Mutating a minibinder against a SWIM-type domain-containing protein

The target is a SWIM-type domain-containing protein.

Target sequence: MAHLVTLDKTDDDSTDSASRREKARTEEMVVIPEMTADGFATGLYDVHSGSGSAYTVDLDAVIPCDCPDMEYNSPENGCKHFQRVQMMVDETPLPAPDEPAEDYLAALADARDNLLDSLAFHEERAATLNYLVEAADNALDN

Starting binder: SKKKLKEKLEKQLKVEEKFIKEMDEAKEEYEKGLISEEEAFIKMVAARNIHLQKWNKIEEEPN

None of these binders has been made or assayed, so every structure and outcome is a prediction.

Q: What happens if we change the binder's Lys3 to Trp, Glu16 to Tyr, Glu38 to Thr and Arg48 to Asn?

A: Predicted affinity is far lower, and the binder cannot be placed reliably. Glu16 starts with a hydrogen bond to target His122 and a salt bridge to target Arg125, which neutral tyrosine cannot form. Glu38 also hydrogen bonds to target Tyr104, and Arg48 rests against target Leu115, so several losses may contribute.

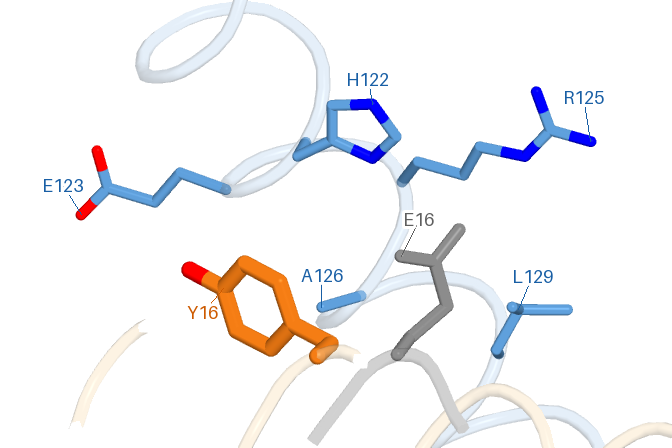
Glu16 to Tyr near target His122 and Arg125, with the old side chain gray, the new one orange and target residues blue. The close-ups each come from a single predicted structure, whose polar contacts are dashed; the description keeps to bonds found in a majority of the models.

Q: How about Glu16 to Trp with Val45 to Arg?

A: Computed binding goes down sharply, leaving no trustworthy arrangement. Tryptophan removes the charge that pairs with target Arg125, while arginine puts a long, charged chain where valine only grazes target Glu91 and Leu115. Either could be responsible.

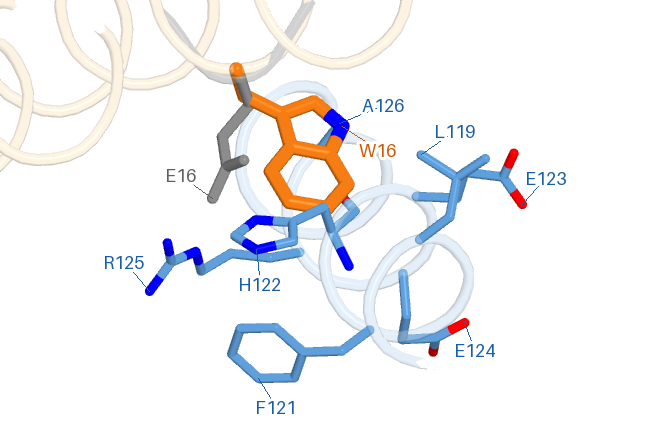
Glu16 to Trp, overlaid on the earlier pose beside target His122 and Arg125.

Q: Suppose we try Glu37 to Leu and Ala40 to Ser in the binder's second helix?

A: This variant is more likely to bind, by the model, and becomes the current lead. Position 37 trades its salt bridge with target Arg112 for nonpolar contact with target Leu108 and Ala109. Ser40 hydrogen bonds to that same arginine, where alanine had no steady partner. The pair plausibly adds hydrophobic packing while still giving the arginine a polar partner.

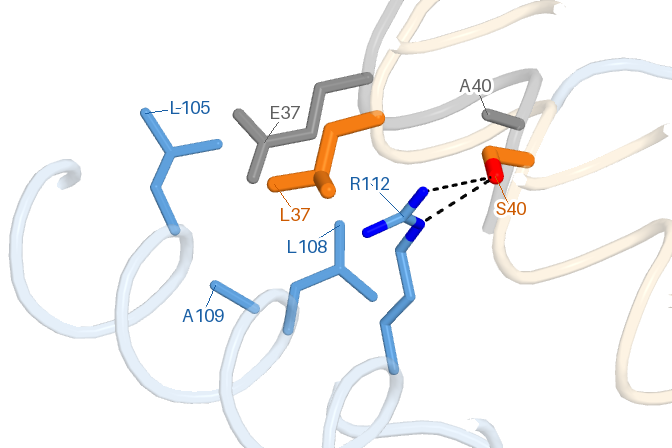
Glu37 to Leu and Ala40 to Ser beside target Leu108, Ala109 and Arg112.

Q: What follows from Ile20 to Val, Tyr30 to Phe, Leu37 to Ser and Trp55 to Leu?

A: Predicted affinity is lower. Val20 keeps isoleucine's partners, but Phe30 hardly reaches target Arg112, and Leu55 loses most of tryptophan's contact with target Arg125 and Leu129. Ser37 gives up leucine's packing and takes over the Arg112 hydrogen bond from binder Ser40. Thinner packing overall is a likely cause.

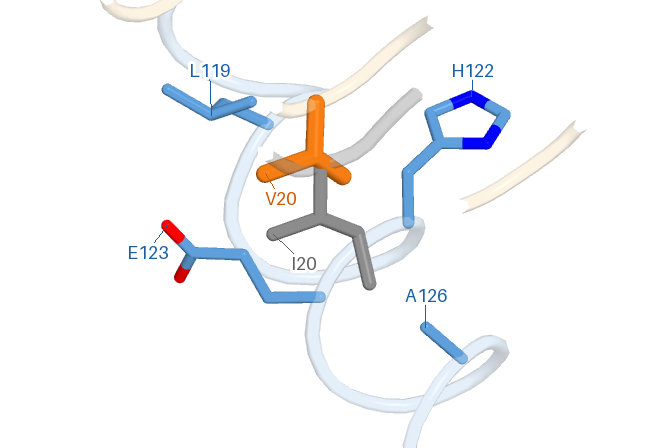
Ile20 to Val facing target Leu119, His122 and Glu123.

Q: Does Arg48 to Lys make a difference?

A: Computed binding is about the same, and the current lead keeps arginine. Lysine retains the positive charge but only brushes target Leu115, suggesting that arginine's closer contact there contributes little.

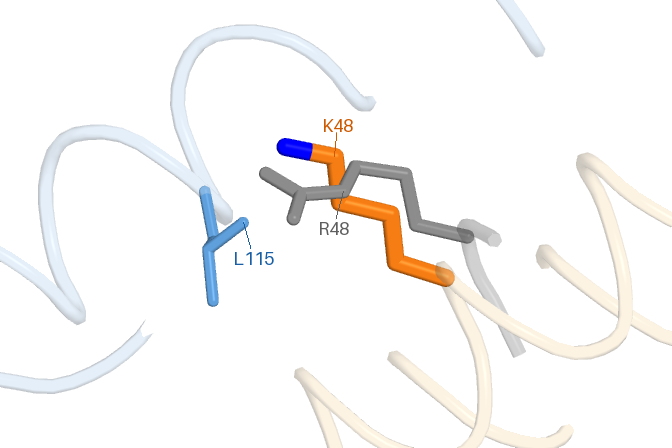
Arg48 to Lys next to target Leu115.

Q: And its neighbor, Asn49 to Ser?

A: Computed binding goes up, making this the current lead. Asparagine's hydrogen bond to target Glu91 gives way to serine lying against Gly50 in a target loop. Binder Glu38, Phe41 and Ile42 gain contacts with target Ile32, Val30 and His48, respectively, while Phe41 leaves target Thr92. The smaller side chain may let the second helix settle against the target's strands.

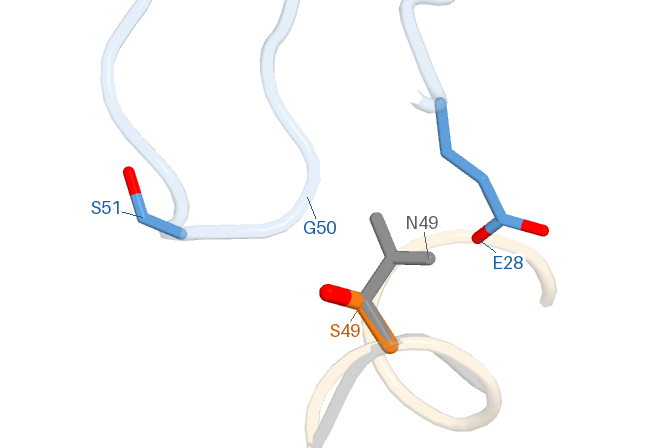
Asn49 to Ser near target Glu28 and Gly50, with the old binder overlaid on the new pose.

Q: What does Met23 to Val do in the first helix?

A: By the model, the binder is less likely to bind. Methionine spans target Leu115, Leu116 and Leu119, whereas valine misses Leu116, and some second-helix contacts rearrange. A short, branched side chain probably follows this leucine surface less well than a long, flexible one.

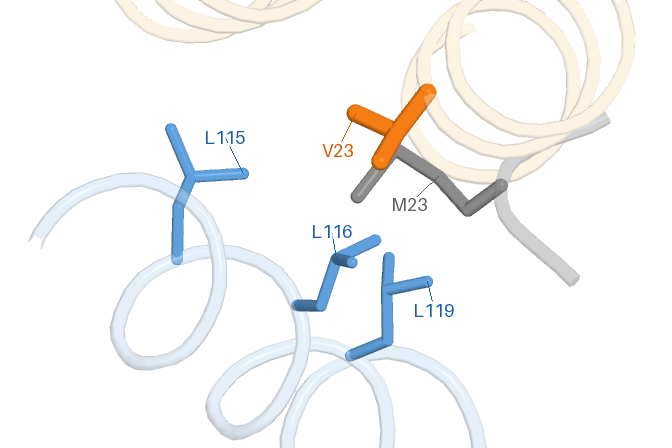
Met23 to Val against target Leu115, Leu116 and Leu119.

Q: What if we combine Leu37 to Glu, Ser40 to Ala, Ser49 to Asn and Trp55 to Phe?

A: Predicted affinity is much lower. Glu37 regains its salt bridge to target Arg112, but the serines' contacts with target Arg112 and Gly50 disappear, and Phe55 fails to reach target Leu129. Three of these mutations undo the earlier gains, so phenylalanine's own share is uncertain.

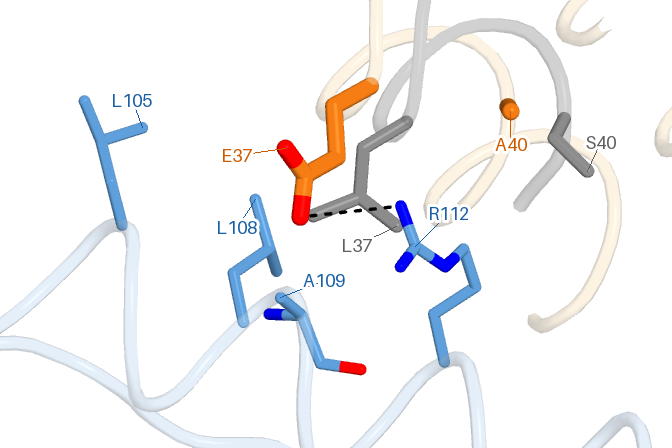
Leu37 to Glu and Ser40 to Ala around target Ala109 and Arg112.

Q: How does Phe19 to Tyr fare alongside Met23 to Gly?

A: Computed binding goes down. Tyr19 keeps the contact with target His122 and adds target Leu119, but Gly23 loses nearly all of methionine's packing on the target's leucines. Glycine also tends to loosen helices, making it the likelier culprit.

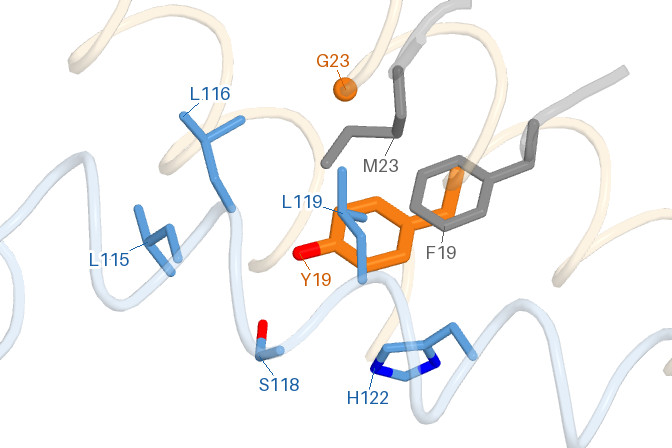
Phe19 to Tyr and Met23 to Gly near target Leu119 and His122.

Q: What would you expect from Lys27 to Tyr and Phe41 to Ile?

A: The pair gives lower predicted affinity, and the binder shifts. Phe41 nestles among target Val30, Leu108, Ala111, Arg112 and Leu115, of which isoleucine retains only Leu108 and Arg112. Tyr27 loses lysine's contact with target Leu116, and binder Ser40 loses its hydrogen bond. The broad ring at 41 may help seat the helix.

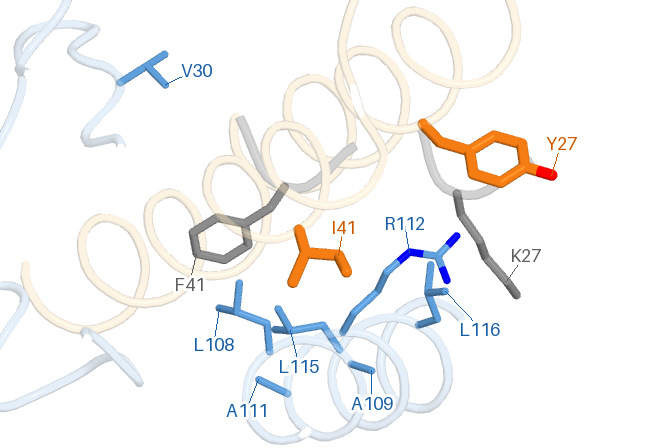
Phe41 to Ile and Lys27 to Tyr with target Leu108, Arg112 and Leu116.

Q: Where do Lys3 to Arg, Leu9 to Lys, Glu38 to Asp and Arg48 to Pro take us?

A: The variant is far less likely to bind, by the model, and it docks differently. Lys9 abandons target Leu132, Asp38 loses target Ile32 and Leu108, and Arg3 finds no lasting partner. Pro48 removes the salt bridge that arginine now makes with target Glu28, and may also kink the helix.

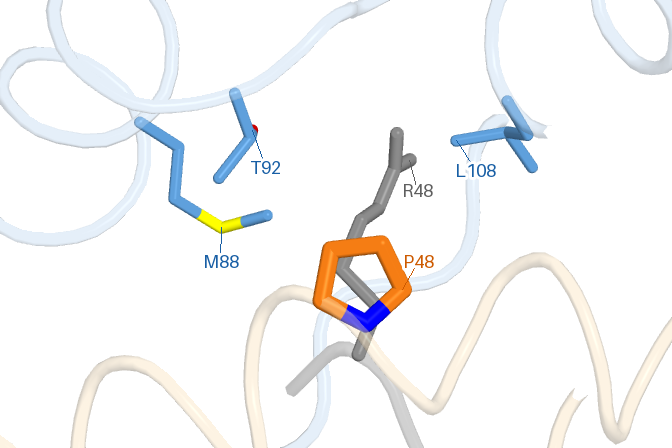
Arg48 to Pro near target Met88 and Thr92, with the old binder overlaid on the new pose.

Q: What about Glu16 to Ala, Tyr30 to Phe, Val45 to Thr and Arg48 to Ala?

A: Computed binding goes down steeply, with the binder in a different position. The alanines remove the salt bridges to target Arg125 and Glu28, Phe30 leaves target Arg112, and position 45 moves from target Glu28 and Val30 to Pro33. Losing a charged anchor on each helix could explain the move.

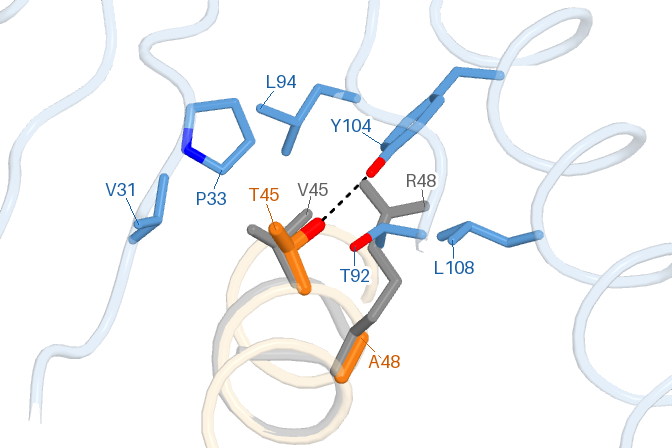
Val45 to Thr and Arg48 to Ala near target Pro33 and Thr92, with the old binder overlaid on the new pose.

Q: How does Glu38 to Met do alone?

A: Predicted affinity comes out lower. Both side chains lie against target Ile32 and Leu108, so the contacts do not explain the loss.

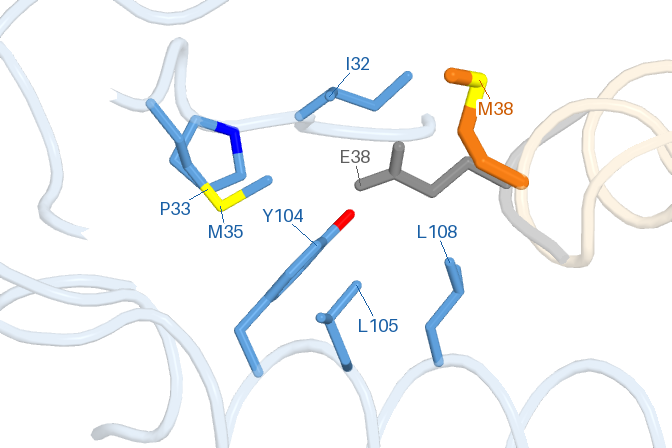
Glu38 to Met beside target Ile32 and Leu108.

Q: And Glu16 to Asp with Glu38 to Gln?

A: The model finds this variant much less likely to bind and cannot settle on a placement. Aspartate keeps the charge but may be too short to engage both His122 and Arg125 on the target. Glutamine keeps the length at 38 but drops the charge. The two effects cannot be separated here.

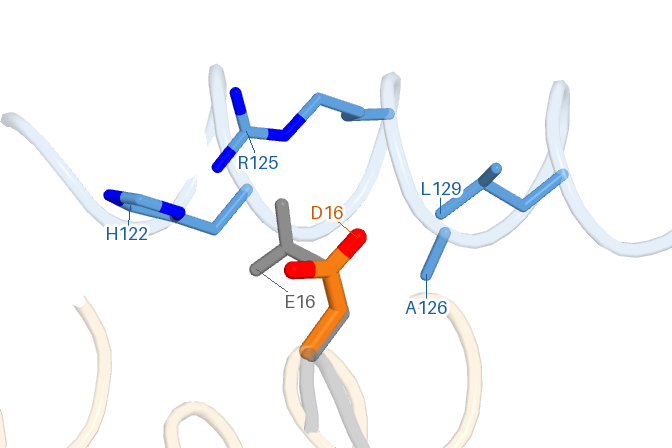
Glu16 to Asp, overlaid on the earlier pose beside target His122 and Arg125.

Q: What comes of Lys6 to Val?

A: Predicted affinity is essentially unchanged, and lysine stays. Valine loses the salt bridge to target Asp137 but still touches target Ala136 and Leu140. That bridge appears dispensable, perhaps because water competes for its charges.

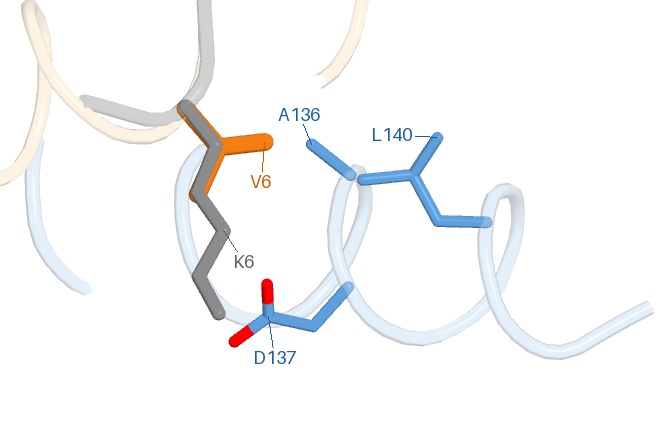
Lys6 to Val facing target Ala136, Asp137 and Leu140.

Q: Suppose we pair Leu9 to Arg with Glu38 to Ile?

A: Computed binding goes far down, and no dependable complex emerges. Arginine brings a charge to a nonpolar contact with target Leu132, probably a poor match. Isoleucine may add to the cost near target Ile32 and Leu108, where methionine also does worse than glutamate.

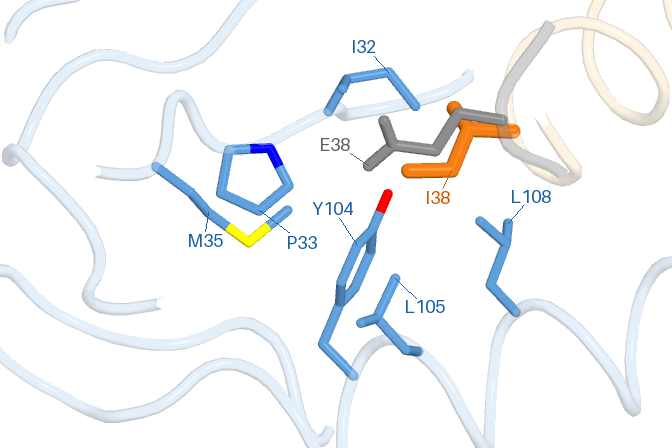
Glu38 to Ile, overlaid on the earlier pose near target Ile32 and Leu108.

Q: What do Lys2 to Leu, Tyr30 to Phe, Met44 to Leu and Ile58 to Ser do together?

A: Predicted affinity is higher, and all four enter the current lead. Where lysine only skims target Leu140, Leu2 sits against target Ala136, Ala139 and Leu140. Leu44 keeps target Arg112 and Leu116 and adds Leu115, although binder Met23 lets go of those two leucines. Phe30 stays on Arg112, and position 58 still has no steady target partner. The new leucines' hydrophobic packing plausibly helps, but neither is tested alone.

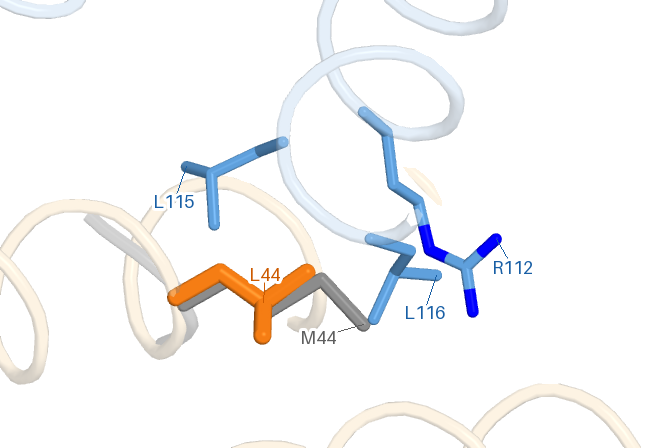
Met44 to Leu among target Arg112, Leu115 and Leu116.

Q: How about Leu9 to Pro, Leu37 to Tyr, Ser49 to His and Trp55 to Phe?

A: This binder is far less likely to bind, by the model, and its position is uncertain. Proline may disrupt the first helix opposite target Leu132. Tyrosine and histidine could crowd target Ala109 and Gly50, while phenylalanine offers less surface to target Arg125 and Leu129.

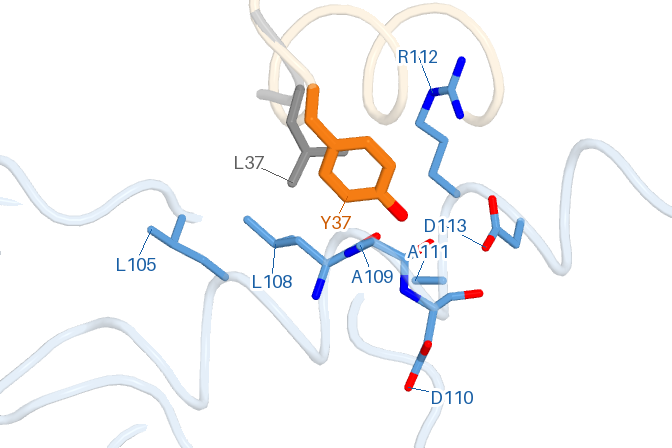
Leu37 to Tyr, overlaid on the earlier pose near target Ala109 and Arg112.

Q: What happens with Leu9 to Thr, Glu16 to Asn, Phe30 to Asp and Phe41 to Asp?

A: Computed binding goes down heavily, with no reliable docking. Asn16 cannot form the salt bridge to target Arg125, and Thr9 offers target Leu132 less nonpolar surface. The aspartates replace rings resting on target Arg112, and burying a charge at 41 is probably especially costly.

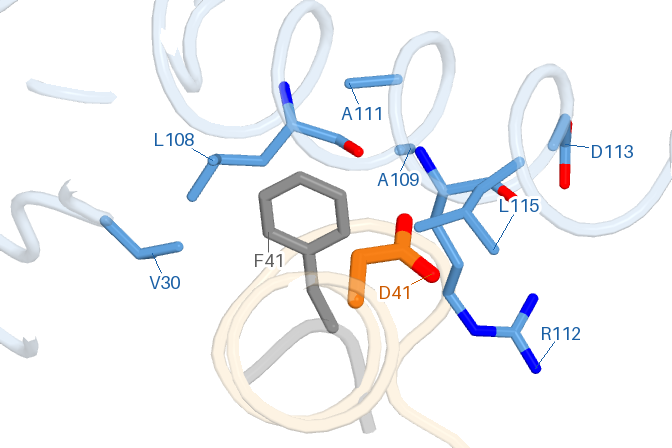
Phe41 to Asp, overlaid on the earlier pose among target Val30, Leu108 and Arg112.

The best design carries Lys2 to Leu, Tyr30 to Phe, Glu37 to Leu, Ala40 to Ser, Met44 to Leu, Asn49 to Ser and Ile58 to Ser. Its predicted affinity is far higher than the starting binder's, and its interface is modelled with confidence.

Final binder: SLKKLKEKLEKQLKVEEKFIKEMDEAKEEFEKGLISLEESFIKLVAARSIHLQKWNKSEEEPN

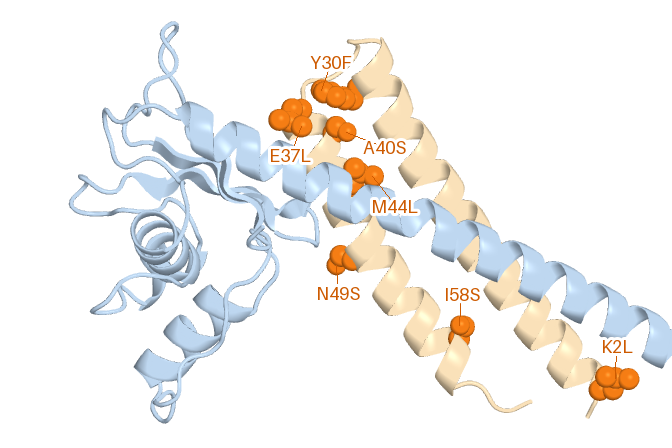
The final complex, with the target pale blue, the binder pale orange and side chains that differ from the start as orange spheres.

So what does this target want? Along its long helix, the predictions favor nonpolar binder side chains: leucines at 2, 9, 37 and 44, a long methionine at 23, and broad rings at Phe41 and Trp55. They also favor polar partners for the target's arginines, with Glu16 meeting Arg125 and Ser40 meeting Arg112. Beside the target's strands and loop, they prefer glutamate at 38 and a small serine at 49. Of these preferences, only those at 23, 38 and 49 rest on single mutations.

The predictions tolerate valine at binder position 6 and lysine at 48. They disfavor shortening Met23 or replacing Glu38 and, judging from combined mutations, replacing Glu16, putting charge at 9 or 41, or introducing proline into either helix.